# Side-chain changes in a nanobody against an anti-sigma F factor antagonist

The target is the anti-sigma F factor antagonist from Bacillota.

Target sequence: MNYKEERPMSLTYEIKHRNMVVRLDAEIDHHHAEEIRDKLDQLIDMNSIKVLIFDFSNTVFMDSSGIGVIMGRYRKMKQMGGDVGLIHVNDHIQRVLKLSGIYRLVKNYESIQDAIKRLV

Starting nanobody, numbered sequentially along the chain: EVQLVESGGGLVQAGGSLRLSCAASGFTFRNHSIYWYRQAPGKEREWVAAIGITGRTAYADSVKGRFTISRDNSKNTVYLQMNSLKPEDTAVYYCNVVVFESLFDSETYWGQGTQVTVSS

Structure prediction before any mutation:
């Protein structure tokens, strides 16, 4: 058995107080969307997250499933009195995000510190 | 110390080919997506191509079908194979990475660039 060849969870995250940063994997597609959604919801609830930040520094592909994960977490966060931000959105992902209409709801920030300051 | 060193630029006739390299050090290369950008004189820097940790690629419309990005994790190196070059491809080409030690501590790094000049 080669555990390194199994698809590991594509979700890397860190929490400080009630702020969570999630670094999305290179691909966010329908193969992983449900697992990502379920894990994020668990973490948000367990840690009473107030600010959720999606980090796209490693993301080179995203389809409608990935958009759905972000949109669903936005709605969840707003229901809980929190908010969502995006960082390190490269030009390719920027085009996908613009076409989806997601920028009507969430903003792209220049840094984690700026996002936290503005969203708290 | 994080370093990105581009090489392989030069003068080539229209229709020709060049292969650029970006040698990386000072971070865990296989865990980071790598980006190519270019900047022509008097113009803003523009994104060209990206390659993720799984090998997924993305390209700007202006280079799709002509350029191919690839990576060799054993050599900590990203390549940009540029075919069917046009005078409009004349620019300094940069590689770029967002490196993190923790998700709350991430930094953007750029190489010093390599000049590509395409003559008619």
């Amino acid at each position: 058995m080669n555990y390194k060849e199994e698809r590991p969870m594509s979700l890397t995250y860190e929490i400080k107080h009630r702020n969570m940063v999630v670094r999305l994997d290179a691909e966010i597609d329908h193969h992983h969307a449900e697992e990502i959604r379920d894990k994020l919801d668990q973490l948000i609830d367990m840690n009473s997250i107030k600010v959720l930040i999606f980090d796209f520094s490693n993301t080179v592909f995203m389809d409608s499933s990935g958009i759905g994960v972000i949109m669903g977490r936005y709605r969840k966060m707003k229901q809980m009195g929190g908010d969502v931000g995006l960082i390190h959105v490269n030009d390719h992902i920027q085009r996908v995000l613009k076409l989806s209409g997601i920028y009507r709801l969430v903003k792209n920030y220049e840094s984690i510190q700026d996002a936290i300051k503005r969203l708290v | 110390e994080v370093q990105l060193v581009e090489s392989g630029g030069g003068l080539v006739q229209a229709g020709g080919s060049l292969r650029l390299s970006c040698a990386a050090s000072g971070f865990t290369f296989r865990n980071h997506s790598i980006y190519w950008y270019r900047q022509a004189p008097g113009k803003e820097r523009e994104w060209v191509a990206a390659i993720g940790i799984t090998g997924r690629t993305a390209y700007a419309d202006s280079v799709k079908g002509r350029f191919t990005i690839s990576r060799d994790n054993s050599k900590n190196t990203v390549y940009l194979q540029m075919n069917s070059l046009k005078p409009e491809d004349t620019a300094v080409y940069y590689c770029n990475v967002v490196v993190f030690e923790s998700l709350f501590d991430s930094e953007t790094y750029w190489g010093q660039g390599t000049q590509v000049t395409v003559s008619s």

All structures and binding effects here are computed rather than measured, and they may be mistaken.

## 1. S33D, Y35L and L103G

If the binder carried S33D, Y35L and L103G, would it bind more strongly? No, predicted binding is far weaker, and the starting design remains our template, the best design so far.

In the template's CDR1, S33 hydrogen-bonds to target N58, and Y35 to target N90 and the S57 backbone. In CDR3, L103 lies against target T12, Y13, E14, V21 and R23. The variant has no reliable pose. Losing both hydroxyls and a hydrophobic side chain could explain that, but we cannot single out one change.

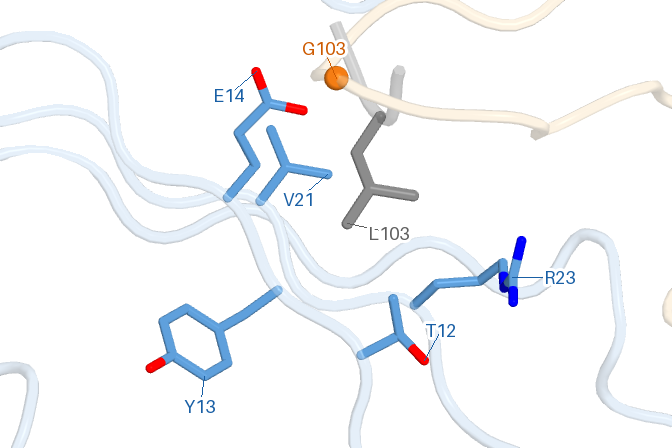
L103G, overlaid on the earlier pose near target T12, Y13, E14, V21 and R23, with the old side chain gray, the new one orange and target residues blue. The close-ups each come from a single predicted structure, whose polar contacts are dashed; the discussion ignores those that don't recur across predictions.

## 2. A58R and V98I

What is the predicted effect of A58R with V98I? Decline, and a large one.

The binder's A58, in CDR2, rests against target H92, while V98, in CDR3, meets target S57 and H88. The variant cannot be placed with confidence. A long, charged arginine may not fit where a methyl group sat, though this pair alone cannot show that.

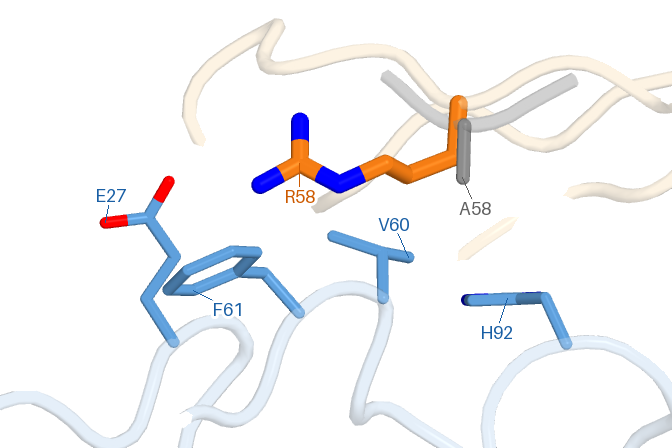
A58R with target E27, V60, F61 and H92.

## 3. G52H and I53V

Could you say whether G52H with I53V is favourable? No, it is predicted to be strongly unfavourable.

These CDR2 positions only graze the target, G52 near its A26 and V60, and I53 near its D25, A26 and N58. Again no dependable pose emerges. Histidine's polar ring may sit badly here, but the shortening at 53 could also contribute.

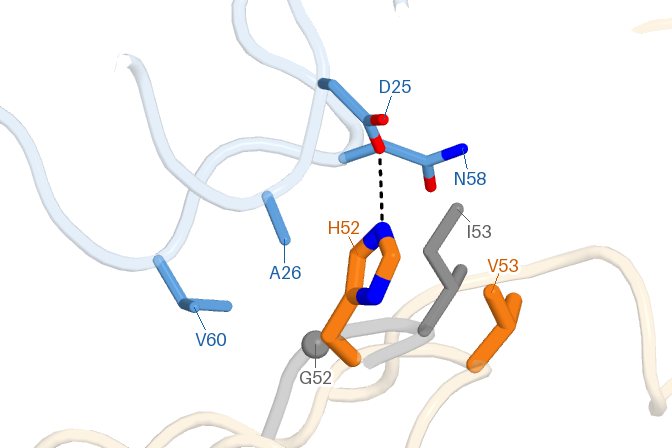
G52H and I53V with target D25, A26, N58 and V60.

## 4. V98I

Where does V98I alone land relative to the template? On par in predicted binding, so the template keeps valine.

Isoleucine touches target S57 and H88 just as valine does, and its extra carbon seems to be tolerated. That points to A58R as the likely source of trouble in variant 2.

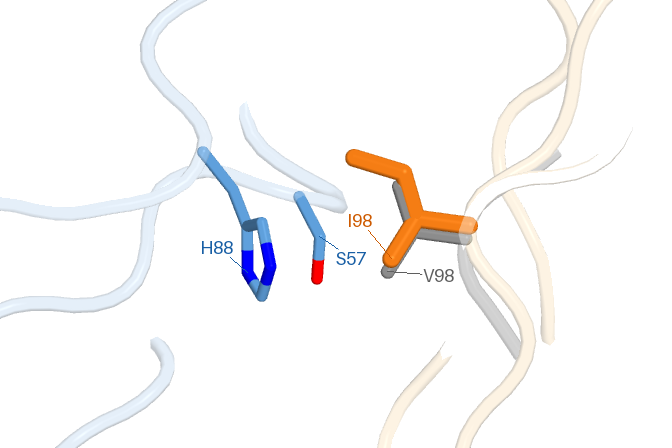
V98I with target S57 and H88.

## 5. R56I

What would you expect from R56I? Expect roughly unchanged binding, and the template stays.

In CDR2, R56 lies against target E27, V60 and F61 and forms a salt bridge with E27. Isoleucine keeps the packing without the charge. The salt bridge apparently adds little overall, as is common when water competes for the charges.

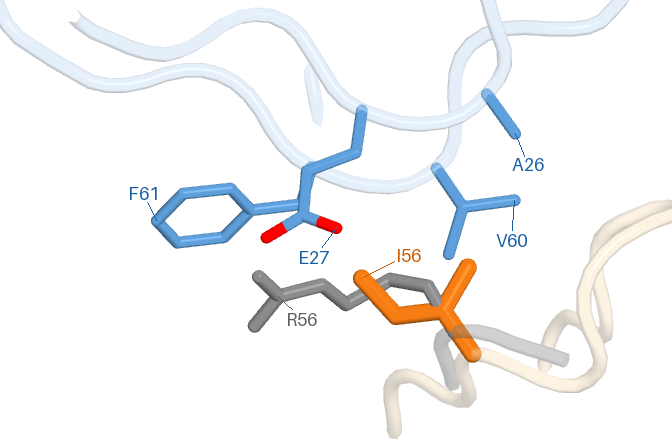
R56I with target A26, E27, V60 and F61.

## 6. D105R

Would you anticipate weaker binding from D105R? No, better binding is predicted, and this variant becomes the template.

Neither side chain at this CDR3 position makes lasting contact with the target. Elsewhere, binder Y35 gains a hydrogen bond to the target's T59 backbone, I53 reaches target D25 and F100 reaches target D55, while R56 stops packing against target E27. The charge reversal may act through loop shape or longer-range electrostatics, but direct contacts do not explain it.

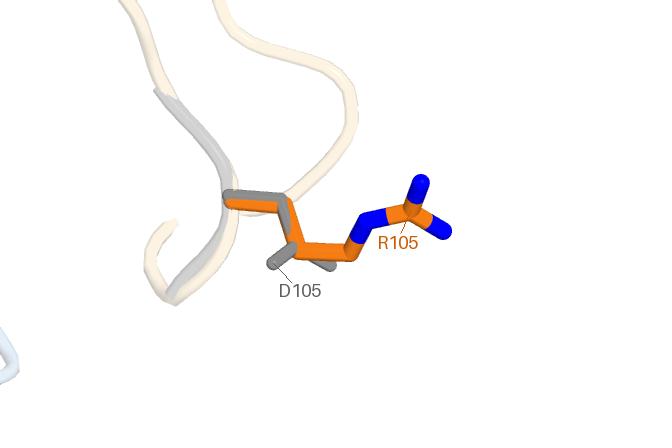
D105R, with no target residue close enough to draw.

## 7. G52A, F100Y and S106F

If the binder carried G52A, F100Y and S106F, would its grip tighten? No, it is predicted to loosen greatly, and all three are dropped.

Locally, each looks attractive. A52 settles against target V60. Y100 keeps phenylalanine's contacts with target R23, D55 and S57 and adds hydrogen bonds to D55, S57 and H88. F106 covers target I87, H88 and I112, where serine only brushed H88.

Elsewhere, binder S33 gains a hydrogen bond to target N58, but N31 loses its bond to that residue, Y35 its bond to target T59, and A50 its contact with target V60. The added bulk may shift the binder, though we cannot say which change is responsible. New contacts do not guarantee a better design.

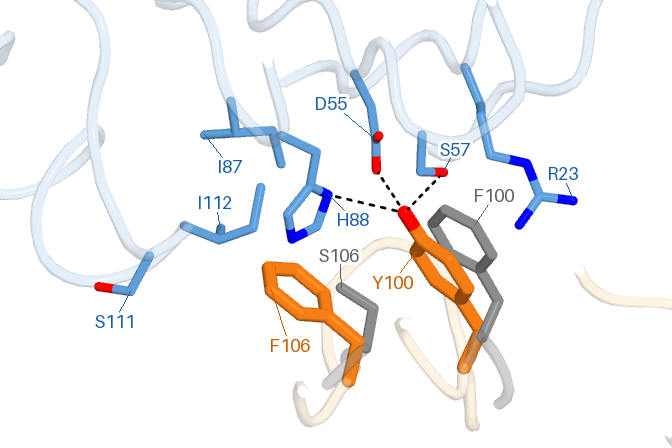
F100Y and S106F with target R23, D55, S57, I87, H88, S111 and I112.

## 8. S33M

What verdict describes the predicted effect of S33M? Decline, so serine stays.

Methionine spreads across target N58, T59 and V60 and keeps the bond from its own backbone to N58, but serine's hydrogen bond to the N58 backbone is gone. Binder Y35 also loses target T59 and A50 loses target V60, although R56 regains its packing on target E27. This target loop seems to suit a small polar partner better than a long hydrophobic one.

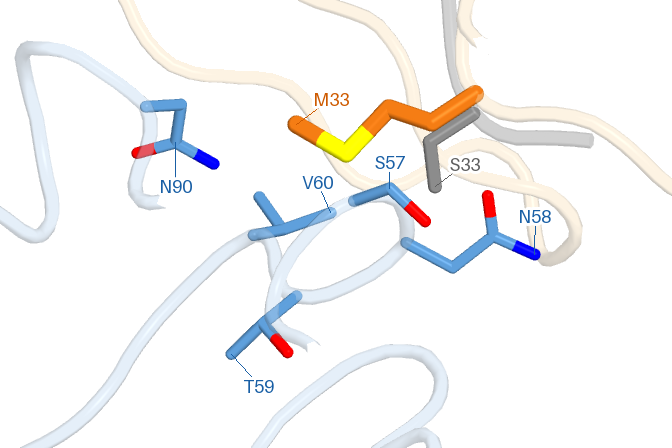
S33M with target S57, N58, T59, V60 and N90.

## 9. F100L

Is F100L a favourable change? No, it is predicted to be unfavourable and is not kept.

The binder's F100 spans target R23, D55 and S57, whereas leucine reaches only R23. Renewed packing between binder R56 and target E27 does not make up for it. A flat aromatic ring probably covers this surface in a way that a shorter, branched side chain cannot.

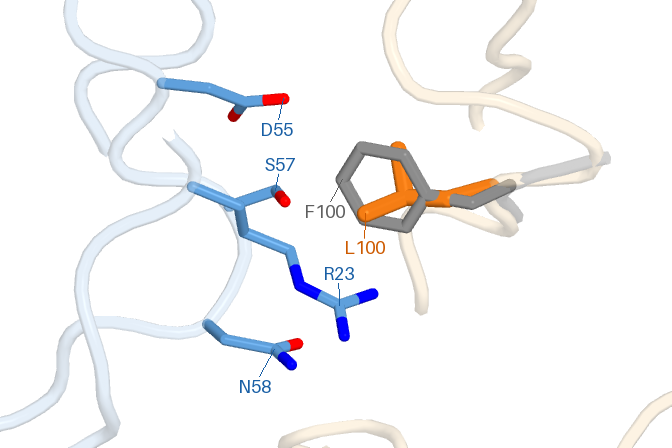
F100L with target R23, D55, S57 and N58.

## 10. Y35V, V98N and S102N

Where does a variant with Y35V, V98N and S102N land? Below the template in predicted binding.

In CDR3, N98 keeps valine's contacts and adds hydrogen bonds to target R23 and S57, while N102 rests on target E14, which serine hardly reached. But V35 loses all of tyrosine's steady contacts, including hydrogen bonds to target S57, T59 and N90, and binder F100 slips off target S57. Losing the tyrosine is a plausible cause, although it is not tested alone.

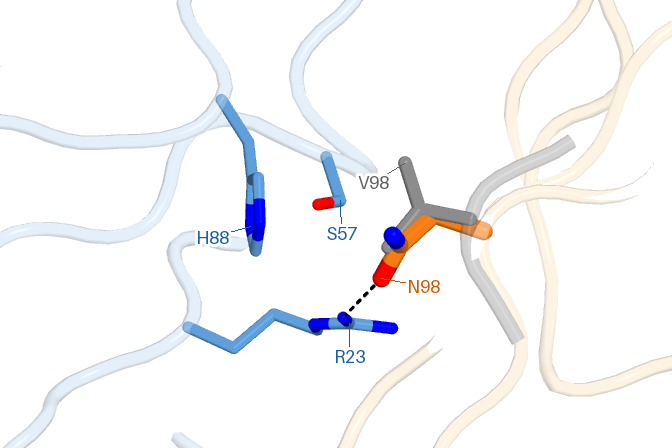
V98N with target R23, S57 and H88.

## 11. A50P, G52I and I53Y

What would you expect from A50P, G52I and I53Y together? Expect stronger binding, and all three enter the template.

In this reworked CDR2, P50 keeps alanine's contact with target V60. I52 lies against target N58 and V60, where glycine offered almost nothing, and Y53 meets target N58, where isoleucine met D25. Binder A58 also reaches target V60, and R56 packs against target E27 again.

Binder N31 and S33 give up their backbone-mediated bonds with target N58, while S33 gains a side-chain bond to it. Closer packing around this target loop may outweigh the losses, but the credit belongs to the set.

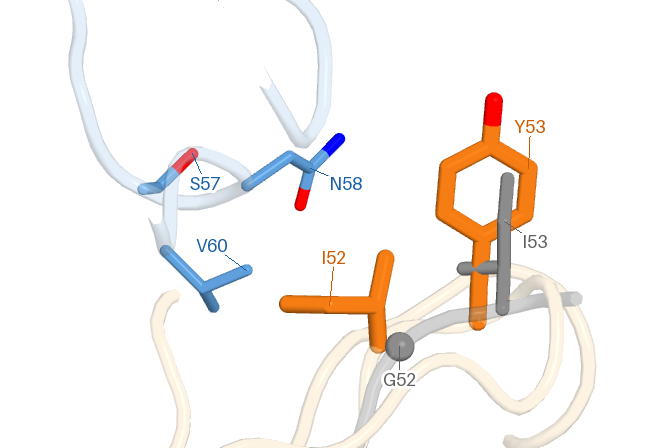
I53Y and G52I with target S57, N58 and V60, the earlier binder overlaid on the variant's pose.

## 12. S33A and Y53I

Would you anticipate weaker binding from S33A with Y53I? Yes, weaker binding is predicted, so the template stands.

Alanine cannot make serine's hydrogen bond to target N58, and isoleucine only skims that residue where tyrosine lay against it. Binder I52 picks up target A26, apparently too little to compensate. Both changes loosen the hold on N58, and their shares cannot be separated.

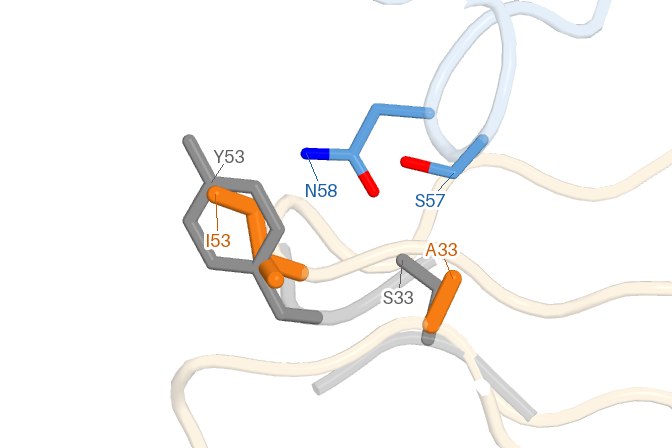
S33A and Y53I with target S57 and N58.

## 13. R56I and V98I

If the binder now carried R56I and V98I together, would binding strengthen? Yes, it is predicted to, and both join the template.

I56 gives up arginine's salt bridge to target E27 and its packing on E27 and V60, resting on target A26 instead. I98 touches target H88, as valine did. Each change was neutral on the starting design, so the gain may depend on their pairing or on the changes adopted since. The contacts alone do not account for it.

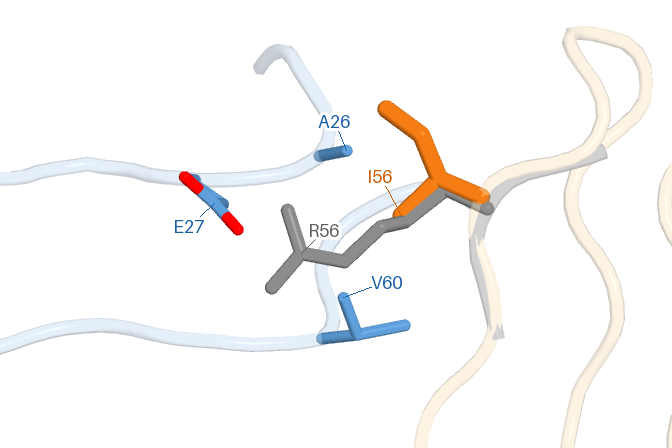
R56I with target A26, E27 and V60.

## 14. I52S

What does I52S do to predicted binding? Decline, and a steep one, so isoleucine stays.

Serine scarcely reaches target N58 and V60, which isoleucine covered, and binder A58 loses V60 too. Binder Y53 gains a hydrogen bond to target D25 and I56 gains packing on target E27 and V60, without rescuing the variant. This single change suggests that the reworked CDR2 relies on hydrophobic bulk at 52.

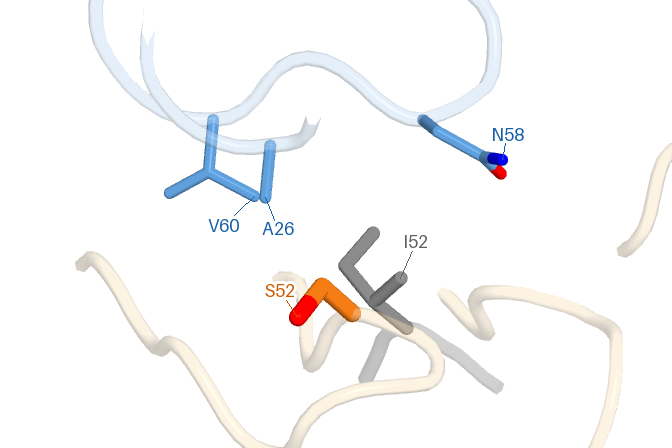
I52S with target A26, N58 and V60.

## 15. F100L

Could you say whether F100L is favourable on the present template? No, it is predicted to be strongly unfavourable.

The binder's phenylalanine now spans target R23, D55, S57 and H88. Leucine again keeps only R23, and binder I56 also loses target A26. The penalty exceeds that in variant 9, perhaps because the ring now has more contact to lose.

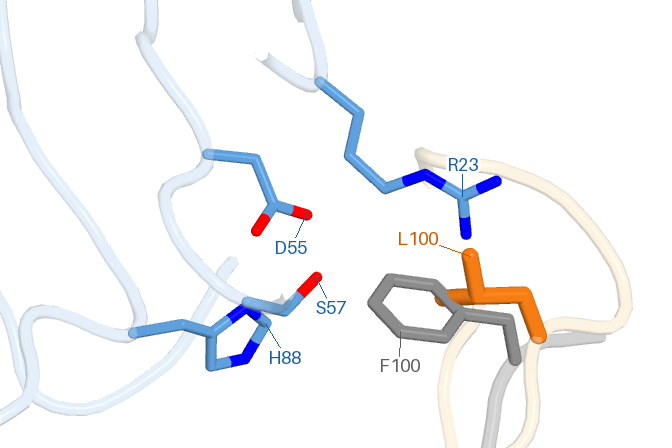
F100L with target R23, D55, S57 and H88.

## 16. I98S

Where does I98S land relative to the template? Far below it in predicted binding.

Serine makes only glancing contact with target H88, and the nearby binder F100 loses target D55, S57 and H88. We can infer that a branched hydrophobic side chain at 98 both meets the target and holds the aromatic ring in place.

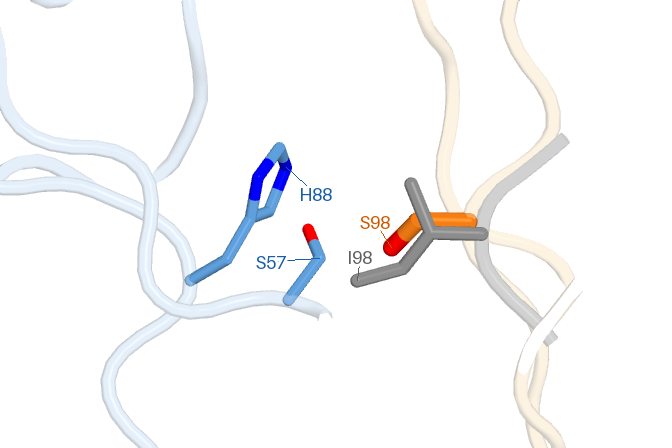
I98S with target S57 and H88.

## What this target wants

The best design is variant 13, carrying A50P, G52I, I53Y, R56I, V98I and D105R. It has a confidently modelled interface and is predicted to bind far better than the start.

Final sequence: EVQLVESGGGLVQAGGSLRLSCAASGFTFRNHSIYWYRQAPGKEREWVAPIIYTGITAYADSVKGRFTISRDNSKNTVYLQMNSLKPEDTAVYYCNVIVFESLFRSETYWGQGTQVTVSS

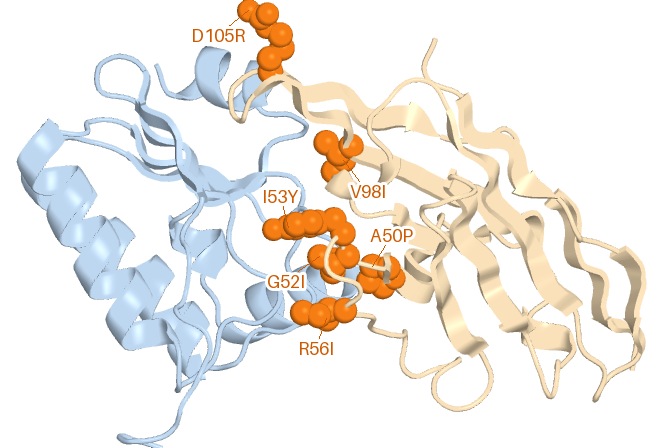
The final complex, with the target pale blue, the binder pale orange and side chains that differ from the start as orange spheres.

Around the target's S57 to V60 loop, the predictions favour a small hydrogen-bonding serine at binder position 33 and hydrophobic bulk at 52, with P50, Y53 and a small A58 alongside. They also support keeping Y35, which bonds to the target's S57 backbone and lies against its N90. Position 56 needs no salt bridge.

In CDR3, they favour isoleucine or valine at 98 against target H88, phenylalanine at 100 across target R23, D55, S57 and H88, and arginine over aspartate at 105. Binder L103 and F104 cover the target's strands around E14 and V21, while framework W47 meets target N90 to H92 and D61 pairs with target R95. None of those four is tested alone.

The predictions argue against methionine at 33, serine at 52 or 98, leucine at 100 and probably arginine at 58. Extra hydrogen bonds or bulk do not appear to help when the established contacts are disturbed.